# Side-chain changes in a minibinder against a mannose-6-phosphate isomerase domain

The target was a mannose-6-phosphate isomerase type II C-terminal domain-containing protein from metagenomes, or possibly one domain of it.

Target sequence: MKIVNKPWGYEKWLHEGKYVLKEIFIKKGFKTSLQYHKKKTETNYIIRGKAKLQWSIVGYEIKKKGDYFHVNPNEAHRVEALTDLLMIEASTPEVDDIVRLEDDYDRGNGRIDSEHEEDNK

Starting minibinder, 66 residues: NEWENMKKKFKKMSKKEAKKFLKKMKKRIKKMEKKLKKEGRQNEELRAKQIKLIERYYKLLKILRQ

Co-folded model of the target and the binder:
Amino acid sequence: MKIVNKPWGYEKWLHEGKYVLKEIFIKKGFKTSLQYHKKKTETNYIIRGKAKLQWSIVGYEIKKKGDYFHVNPNEAHRVEALTDLLMIEASTPEVDDIVRLEDDYDRGNGRIDSEHEEDNK
Amino acid sequence: NEWENMKKKFKKMSKKEAKKFLKKMKKRIKKMEKKLKKEGRQNEELRAKQIKLIERYYKLLKILRQ
């Protein structure tokens, strides 16, 4: 199991193969970048907590325990944790396929190597 | 190219003009989002057009904030 530390929380990569399954935790008050994928598709299922899901520039939905959302290629999305938020993401295998449009941490696109240091234990 | 020319023009605008330009871009992006919701998210051509405009919007917004 791979753990990827993020500025907003963490990802536990439960499986990486023909599909990818991740457990994602986001600390209350934090949010992912506003981002999109060129090829990757994903479905996220809320295990616990409450999320403000932003679509594009302006639209949003509230998601809570038992809700899910699906992201197609070229759909800009951002997840904000209104409480401590735990969700499961199932996706296609393009794990580095991320373009960050707006980011509280000024990260670039794709893989951020320092977040993937779990193998150095 | 077209994008580089747009950036140069944007940098020469006053802050008031630049904010108005971004407001118009945002309004166009919103209209596209409404259409995508109405017609279903499988309209790949419109999604590709919208995401390009969103990318440019945030790049110009970053320039304005500098």

The site combined hydrophobic target residues on strands (L34, Y36, V58 and L101) with loop residues S56, I57 and the largely polar stretch from N72 to A76. The binder's second helix lay against target I57 and V58, while its third helix crossed Y36 and L101. Binder R41 and R65 formed salt bridges with target E75 and E102, respectively.

All structures and effects on binding were computed, not measured, and each verdict reflects how a model rated its predicted interface. Every variant was built on the best design so far, called the template. Mutations always refer to the binder.

## 1. I51V and I54L

Predicted binding was essentially unchanged by I51V and I54L, both in helix 3. The shorter V51 kept target Y36 and N74 but lost A76. Where I54 had only grazed the surface, L54 rested against target S56, I57 and L101, and the backbone of binder R41 gained a hydrogen bond to target N72. Gains and losses may have cancelled. The starting design remained the template.

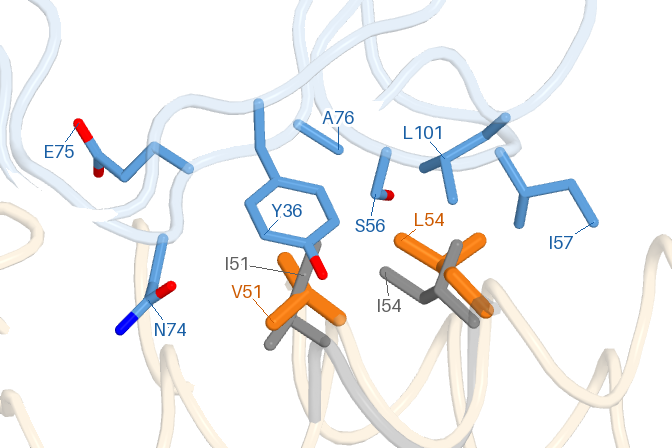
I51V and I54L near target Y36, S56, A76 and L101, with old side chains in gray, new ones in orange and target residues in blue. These views use one predicted model apiece and draw its polar contacts as dashes; some don't hold up in repeat predictions, and the text doesn't count them.

## 2. I54A and L61F

The helix 3 pair I54A and L61F scored below the template. A54 kept a faint contact with target S56 but no longer reached A76 or L101, and F61 lost leucine's light touch on target E102. Binder R65 also lost its salt bridge, although R41 gained the backbone bond to target N72. Either mutation could have been responsible.

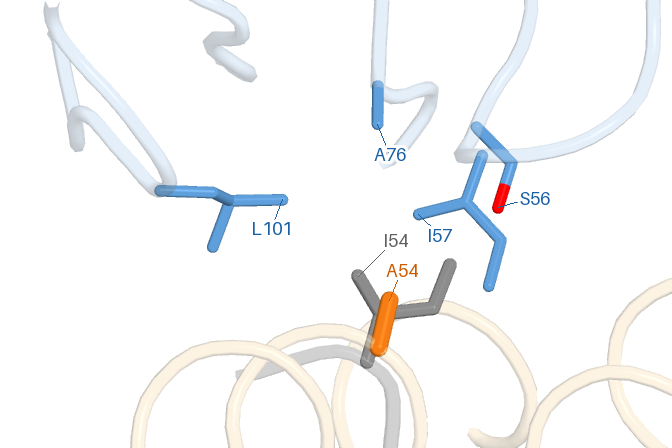
I54A beside target S56, I57, A76 and L101.

## 3. E33Q

E33Q, in helix 2, improved predicted binding. The glutamate had merely brushed target W55 and S56, whereas glutamine settled against S56. Binder R41 gained a hydrogen bond to the backbone of target H70, and binder I54 now pressed on target L101. A neutral amide is cheaper to shield from water than a carboxylate, which may have allowed a closer fit. This variant became the template.

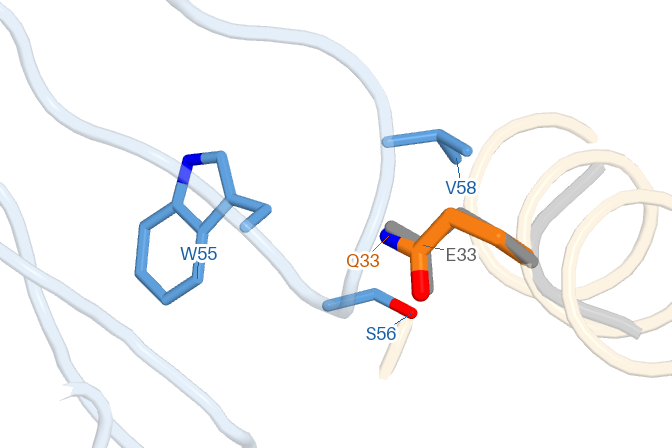
E33Q with target W55, S56 and V58.

## 4. R47E and R65M

With R47E and R65M in helix 3, the design was far less likely to bind, by the model. R47 had lain against target N72 and E75 and hydrogen-bonded to the backbone of P73, while R65 had paired with target E102. The variant could not be placed reliably, so its contacts are unknown. Putting an acid near E75 while removing a salt bridge plausibly spoiled the charge match.

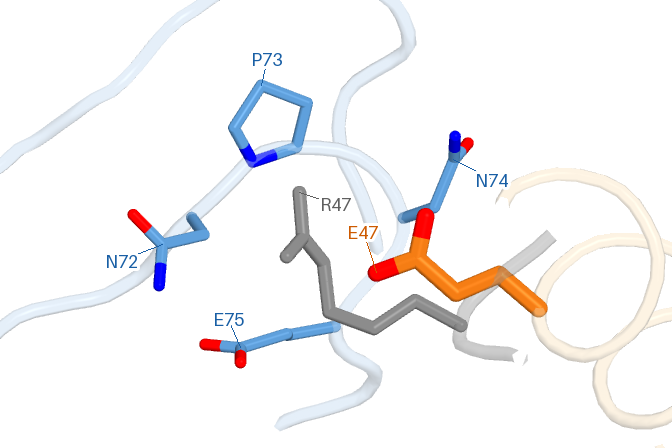
R47E with target N72, P73, N74 and E75.

## 5. K26S

K26S, in helix 2, was predicted to be harmless. Lysine had leaned on target I57, which serine hardly reached. Binder Q50 lost its hydrogen bond to target S56, and binder I54 and Y58 lost their packing against target L101. The contacts do not explain why these losses cost so little. The template kept K26.

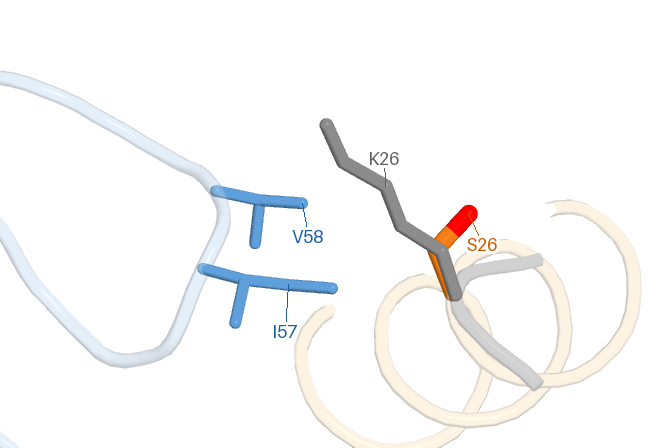
K26S next to target I57 and V58.

## 6. I51A

The helix 3 mutation I51A was inferior by the score. Alanine still met target Y36 and N74 but lost A76. Valine had also lost A76 without a net penalty, though alongside I54L, so the cause here may have been the greater loss of hydrophobic bulk.

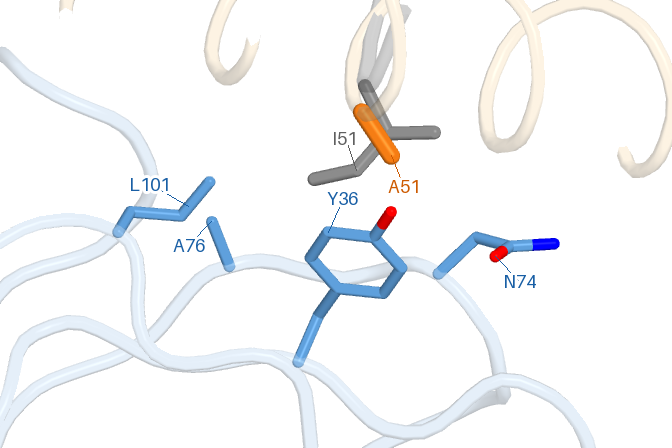
I51A among target Y36, N74, A76 and L101.

## 7. N1D

N1D, at the binder's N-terminus, reduced predicted binding. Neither asparagine nor aspartate made a lasting contact with the target. The mutation added a negative charge, but the contacts offer no explanation for the result.

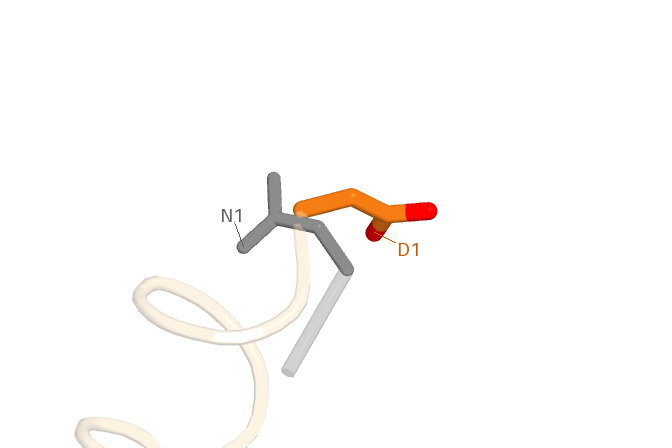
N1D, with no target residue close enough to be drawn.

## 8. I29M and I54V

Combining I29M in helix 2 with I54V in helix 3 was predicted to be harmful. M29 preserved the contact with target I57. I54 had fitted against target S56, I57 and L101, but valine only skimmed S56 and L101. Binder Q33 traded its S56 contact for a hydrogen bond to the backbone of target V58, and binder R41 stopped packing against target E75. The shorter reach at 54 is a plausible cause, though it was not isolated.

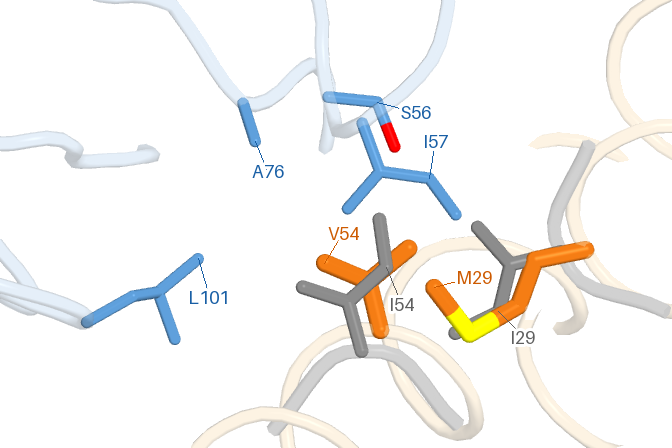
I54V and I29M with target S56, I57, A76 and L101.

## 9. K30A

The K30A variant scored about level with the template. Alanine at this helix 2 position still touched target V58, and binder K26 gained a contact with the same residue. Lysine's long chain and charge therefore seemed dispensable here. The mutation was not carried forward.

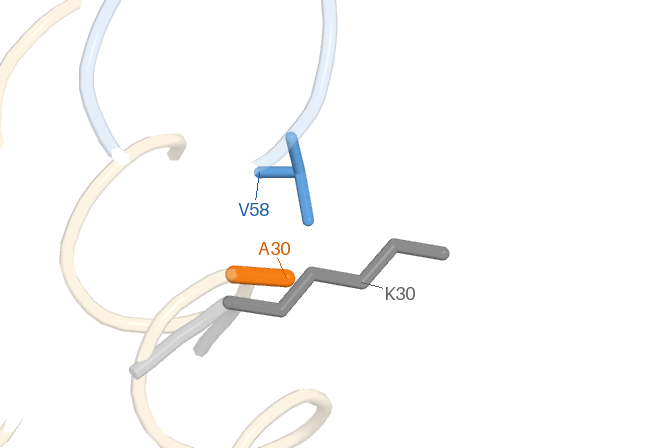
K30A beside target V58.

## 10. R47I and E55M

Predicted binding was greatly reduced by R47I and E55M in helix 3. I47 touched target N74 and E75, but lost arginine's contact with N72 and its hydrogen bond to the P73 backbone. M55 stayed against target Y36 without glutamate's hydrogen bond to it, and lost L101. Nonpolar contact apparently could not replace these polar interactions, although the two effects cannot be separated.

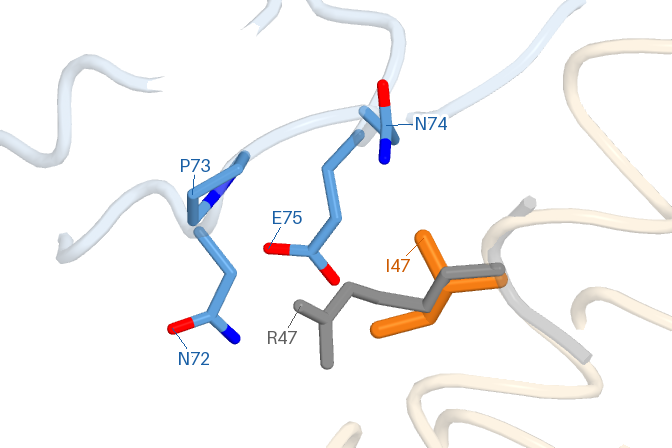
R47I by the target loop from N72 to E75.

## 11. R47H and Q50L

R47H with Q50L, also in helix 3, scored far below the template. R47 had hydrogen-bonded to the backbone of target P73, and Q50 to target S56. No dependable binding arrangement emerged for the variant. Histidine is shorter than arginine and mostly neutral, and leucine's side chain cannot hydrogen-bond, so either change may have removed an anchor.

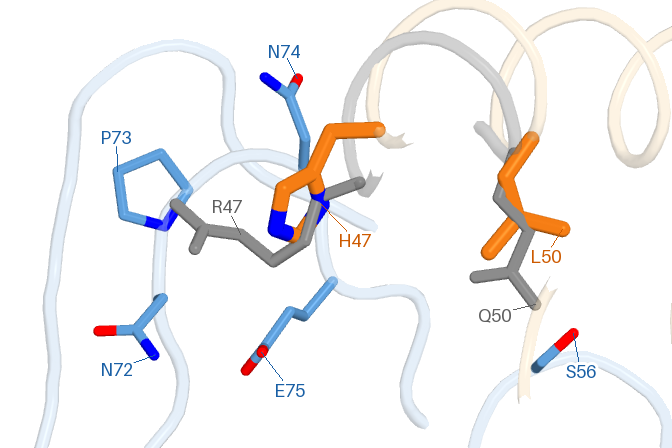
R47H and Q50L with target S56, N72, P73 and E75.

## 12. K30N

K30N, in helix 2, left predicted binding about the same. Lysine's firm contact with target V58 gave way to glancing contacts with I57 and V58. Together with K30A, this suggested that position 30 contributed little. The template stayed as it was.

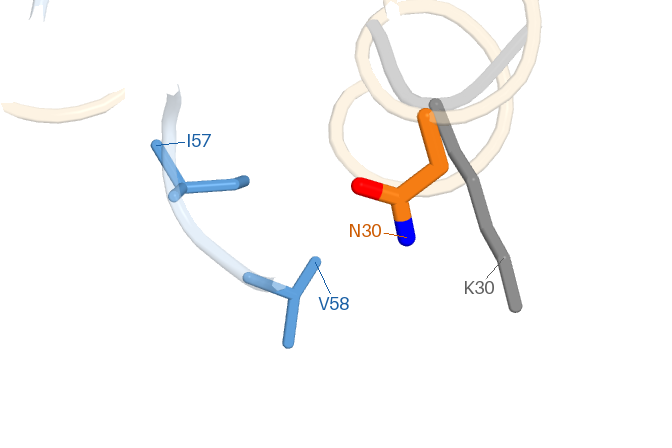
K30N near target I57 and V58.

## 13. N43D and Y58F

The variant carrying N43D and Y58F was superior by the score. Position 43, in the loop before helix 3, had no stable target contact in either form. In helix 3, F58 kept tyrosine's contacts with target L34, I57, L101 and E102. Binder R41 gained the backbone bond to target N72, and binder R47 reached target N74.

Removing the hydroxyl may have suited the largely nonpolar patch, or aspartate may have steadied the binder loop, so neither mutation can take the credit alone. Both entered the template, joining E33Q.

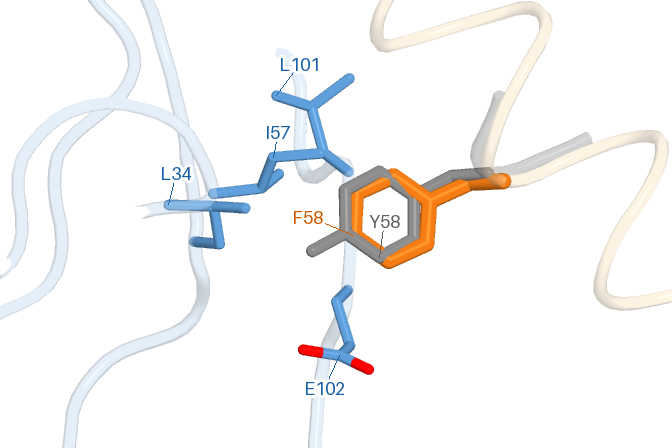
Y58F among target L34, I57, L101 and E102.

## 14. K26E and E55L

K26E in helix 2 and E55L in helix 3 together scored below the new template. E26 still lay on target I57. L55 touched target Y36 and added L101 but gave up the hydrogen bond to Y36, while binder Q33 lost its contact with target V58. The missing bond, the charge reversal at 26 or both could account for the decline.

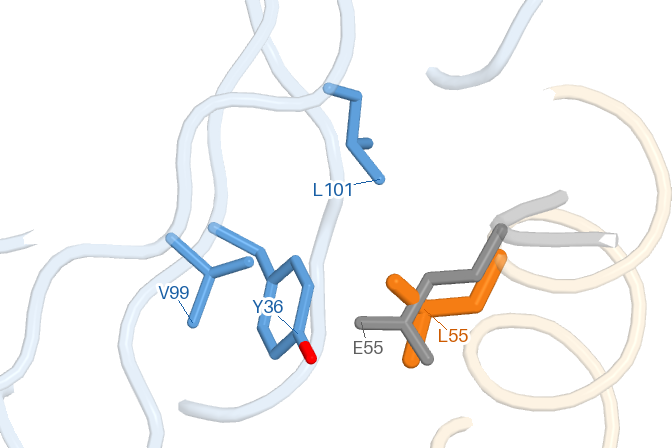
E55L with target Y36, V99 and L101.

## 15. I51A

Repeated on the new template, I51A was again predicted to be harmful. Alanine kept target Y36 and N74 and lost A76, as before. This time its helix 3 neighbours R47 and E55 also lost packing against target N74 and Y36, respectively. A decline in both backgrounds strengthened the case for some bulk at 51.

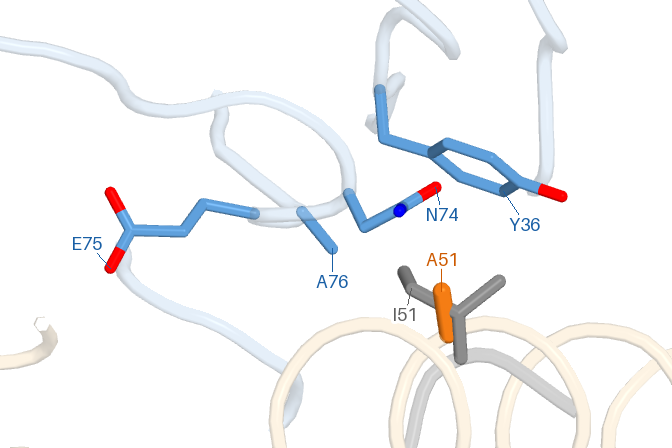
I51A beside target Y36, N74, E75 and A76.

## 16. I54D

By the model, I54D in helix 3 made the design less likely to bind. Isoleucine had spanned target S56 and L101, whereas aspartate hydrogen-bonded to S56 and lost L101. The binder shifted: its Q33 met target W55, its R41 lost the bond to target H70, and its R47 left target N74. The new hydrogen bond probably could not repay the cost of a charge beside a hydrophobic patch.

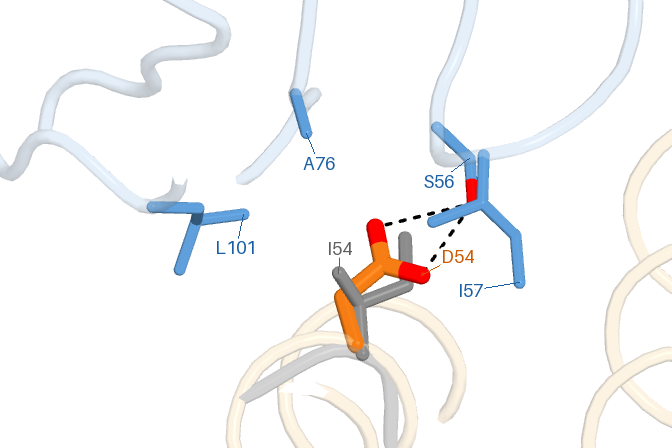
I54D near target S56, I57, A76 and L101, with the old binder laid onto the new pose.

## 17. K26D

K26D, in helix 2, was inferior to the template by the score. Aspartate touched target I57 as lysine had, so the contacts do not explain the drop. Since serine was tolerated and the variant containing K26E also declined, negative charge may be unwelcome at this position.

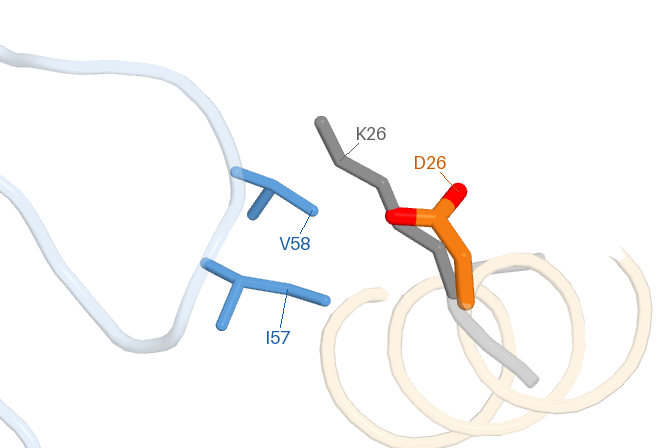
K26D alongside target I57 and V58.

## 18. K30F and I51F

K30F in helix 2 with I51F in helix 3 sharply reduced predicted binding. K30 had rested on target V58, and I51 on target Y36, N74 and A76. The variant's placement was too uncertain to assign new contacts. An aromatic ring may have crowded position 51, but only smaller replacements had been tolerated at 30, so either could have been at fault.

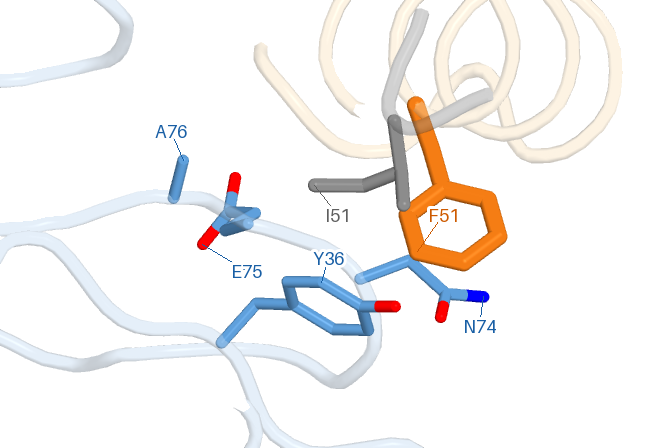
I51F with target Y36, N74, E75 and A76.

## The final design and what the target wants

The best design was variant 13, carrying E33Q, N43D and Y58F. It scored far above the starting design, and its interface was predicted with confidence.

Final sequence: NEWENMKKKFKKMSKKEAKKFLKKMKKRIKKMQKKLKKEGRQDEELRAKQIKLIERYFKLLKILRQ

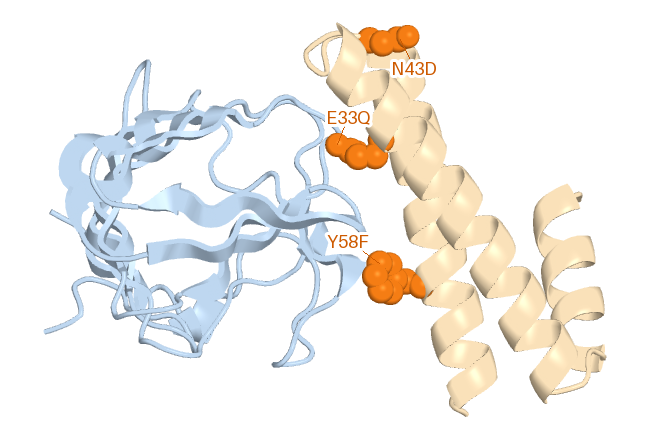
The final complex, with the target in pale blue, the binder in pale orange and the side chains changed by E33Q, N43D and Y58F as orange spheres.

The predictions favored a hydrophobic face on binder helix 3. This meant a medium, branched side chain at 51 against target Y36, N74 and A76, isoleucine or perhaps leucine at 54 to reach target L101, and an aromatic ring at 58 over target L34, I57 and L101. Binder K26, I29 and Y57 also covered target I57.

Around that face, the favored design used polar groups. Binder R41 paired with target E75 and hydrogen-bonded to H70 and N72, while binder R47, Q50 and E55 bonded to the target's P73 backbone, S56 and Y36, respectively. These residues look worth keeping, although R41 was never mutated and the others changed only in double mutants. Neutral glutamine was preferred over glutamate at binder position 33, and positions 26 and 30 tolerated smaller neutral residues.

The predictions disfavored alanine at binder position 51 and aspartate at 1, 26 or 54. Paired mutations also argued, less directly, against shortening I54, replacing R47, making 50 or 55 nonpolar, and placing aromatic rings at both 30 and 51.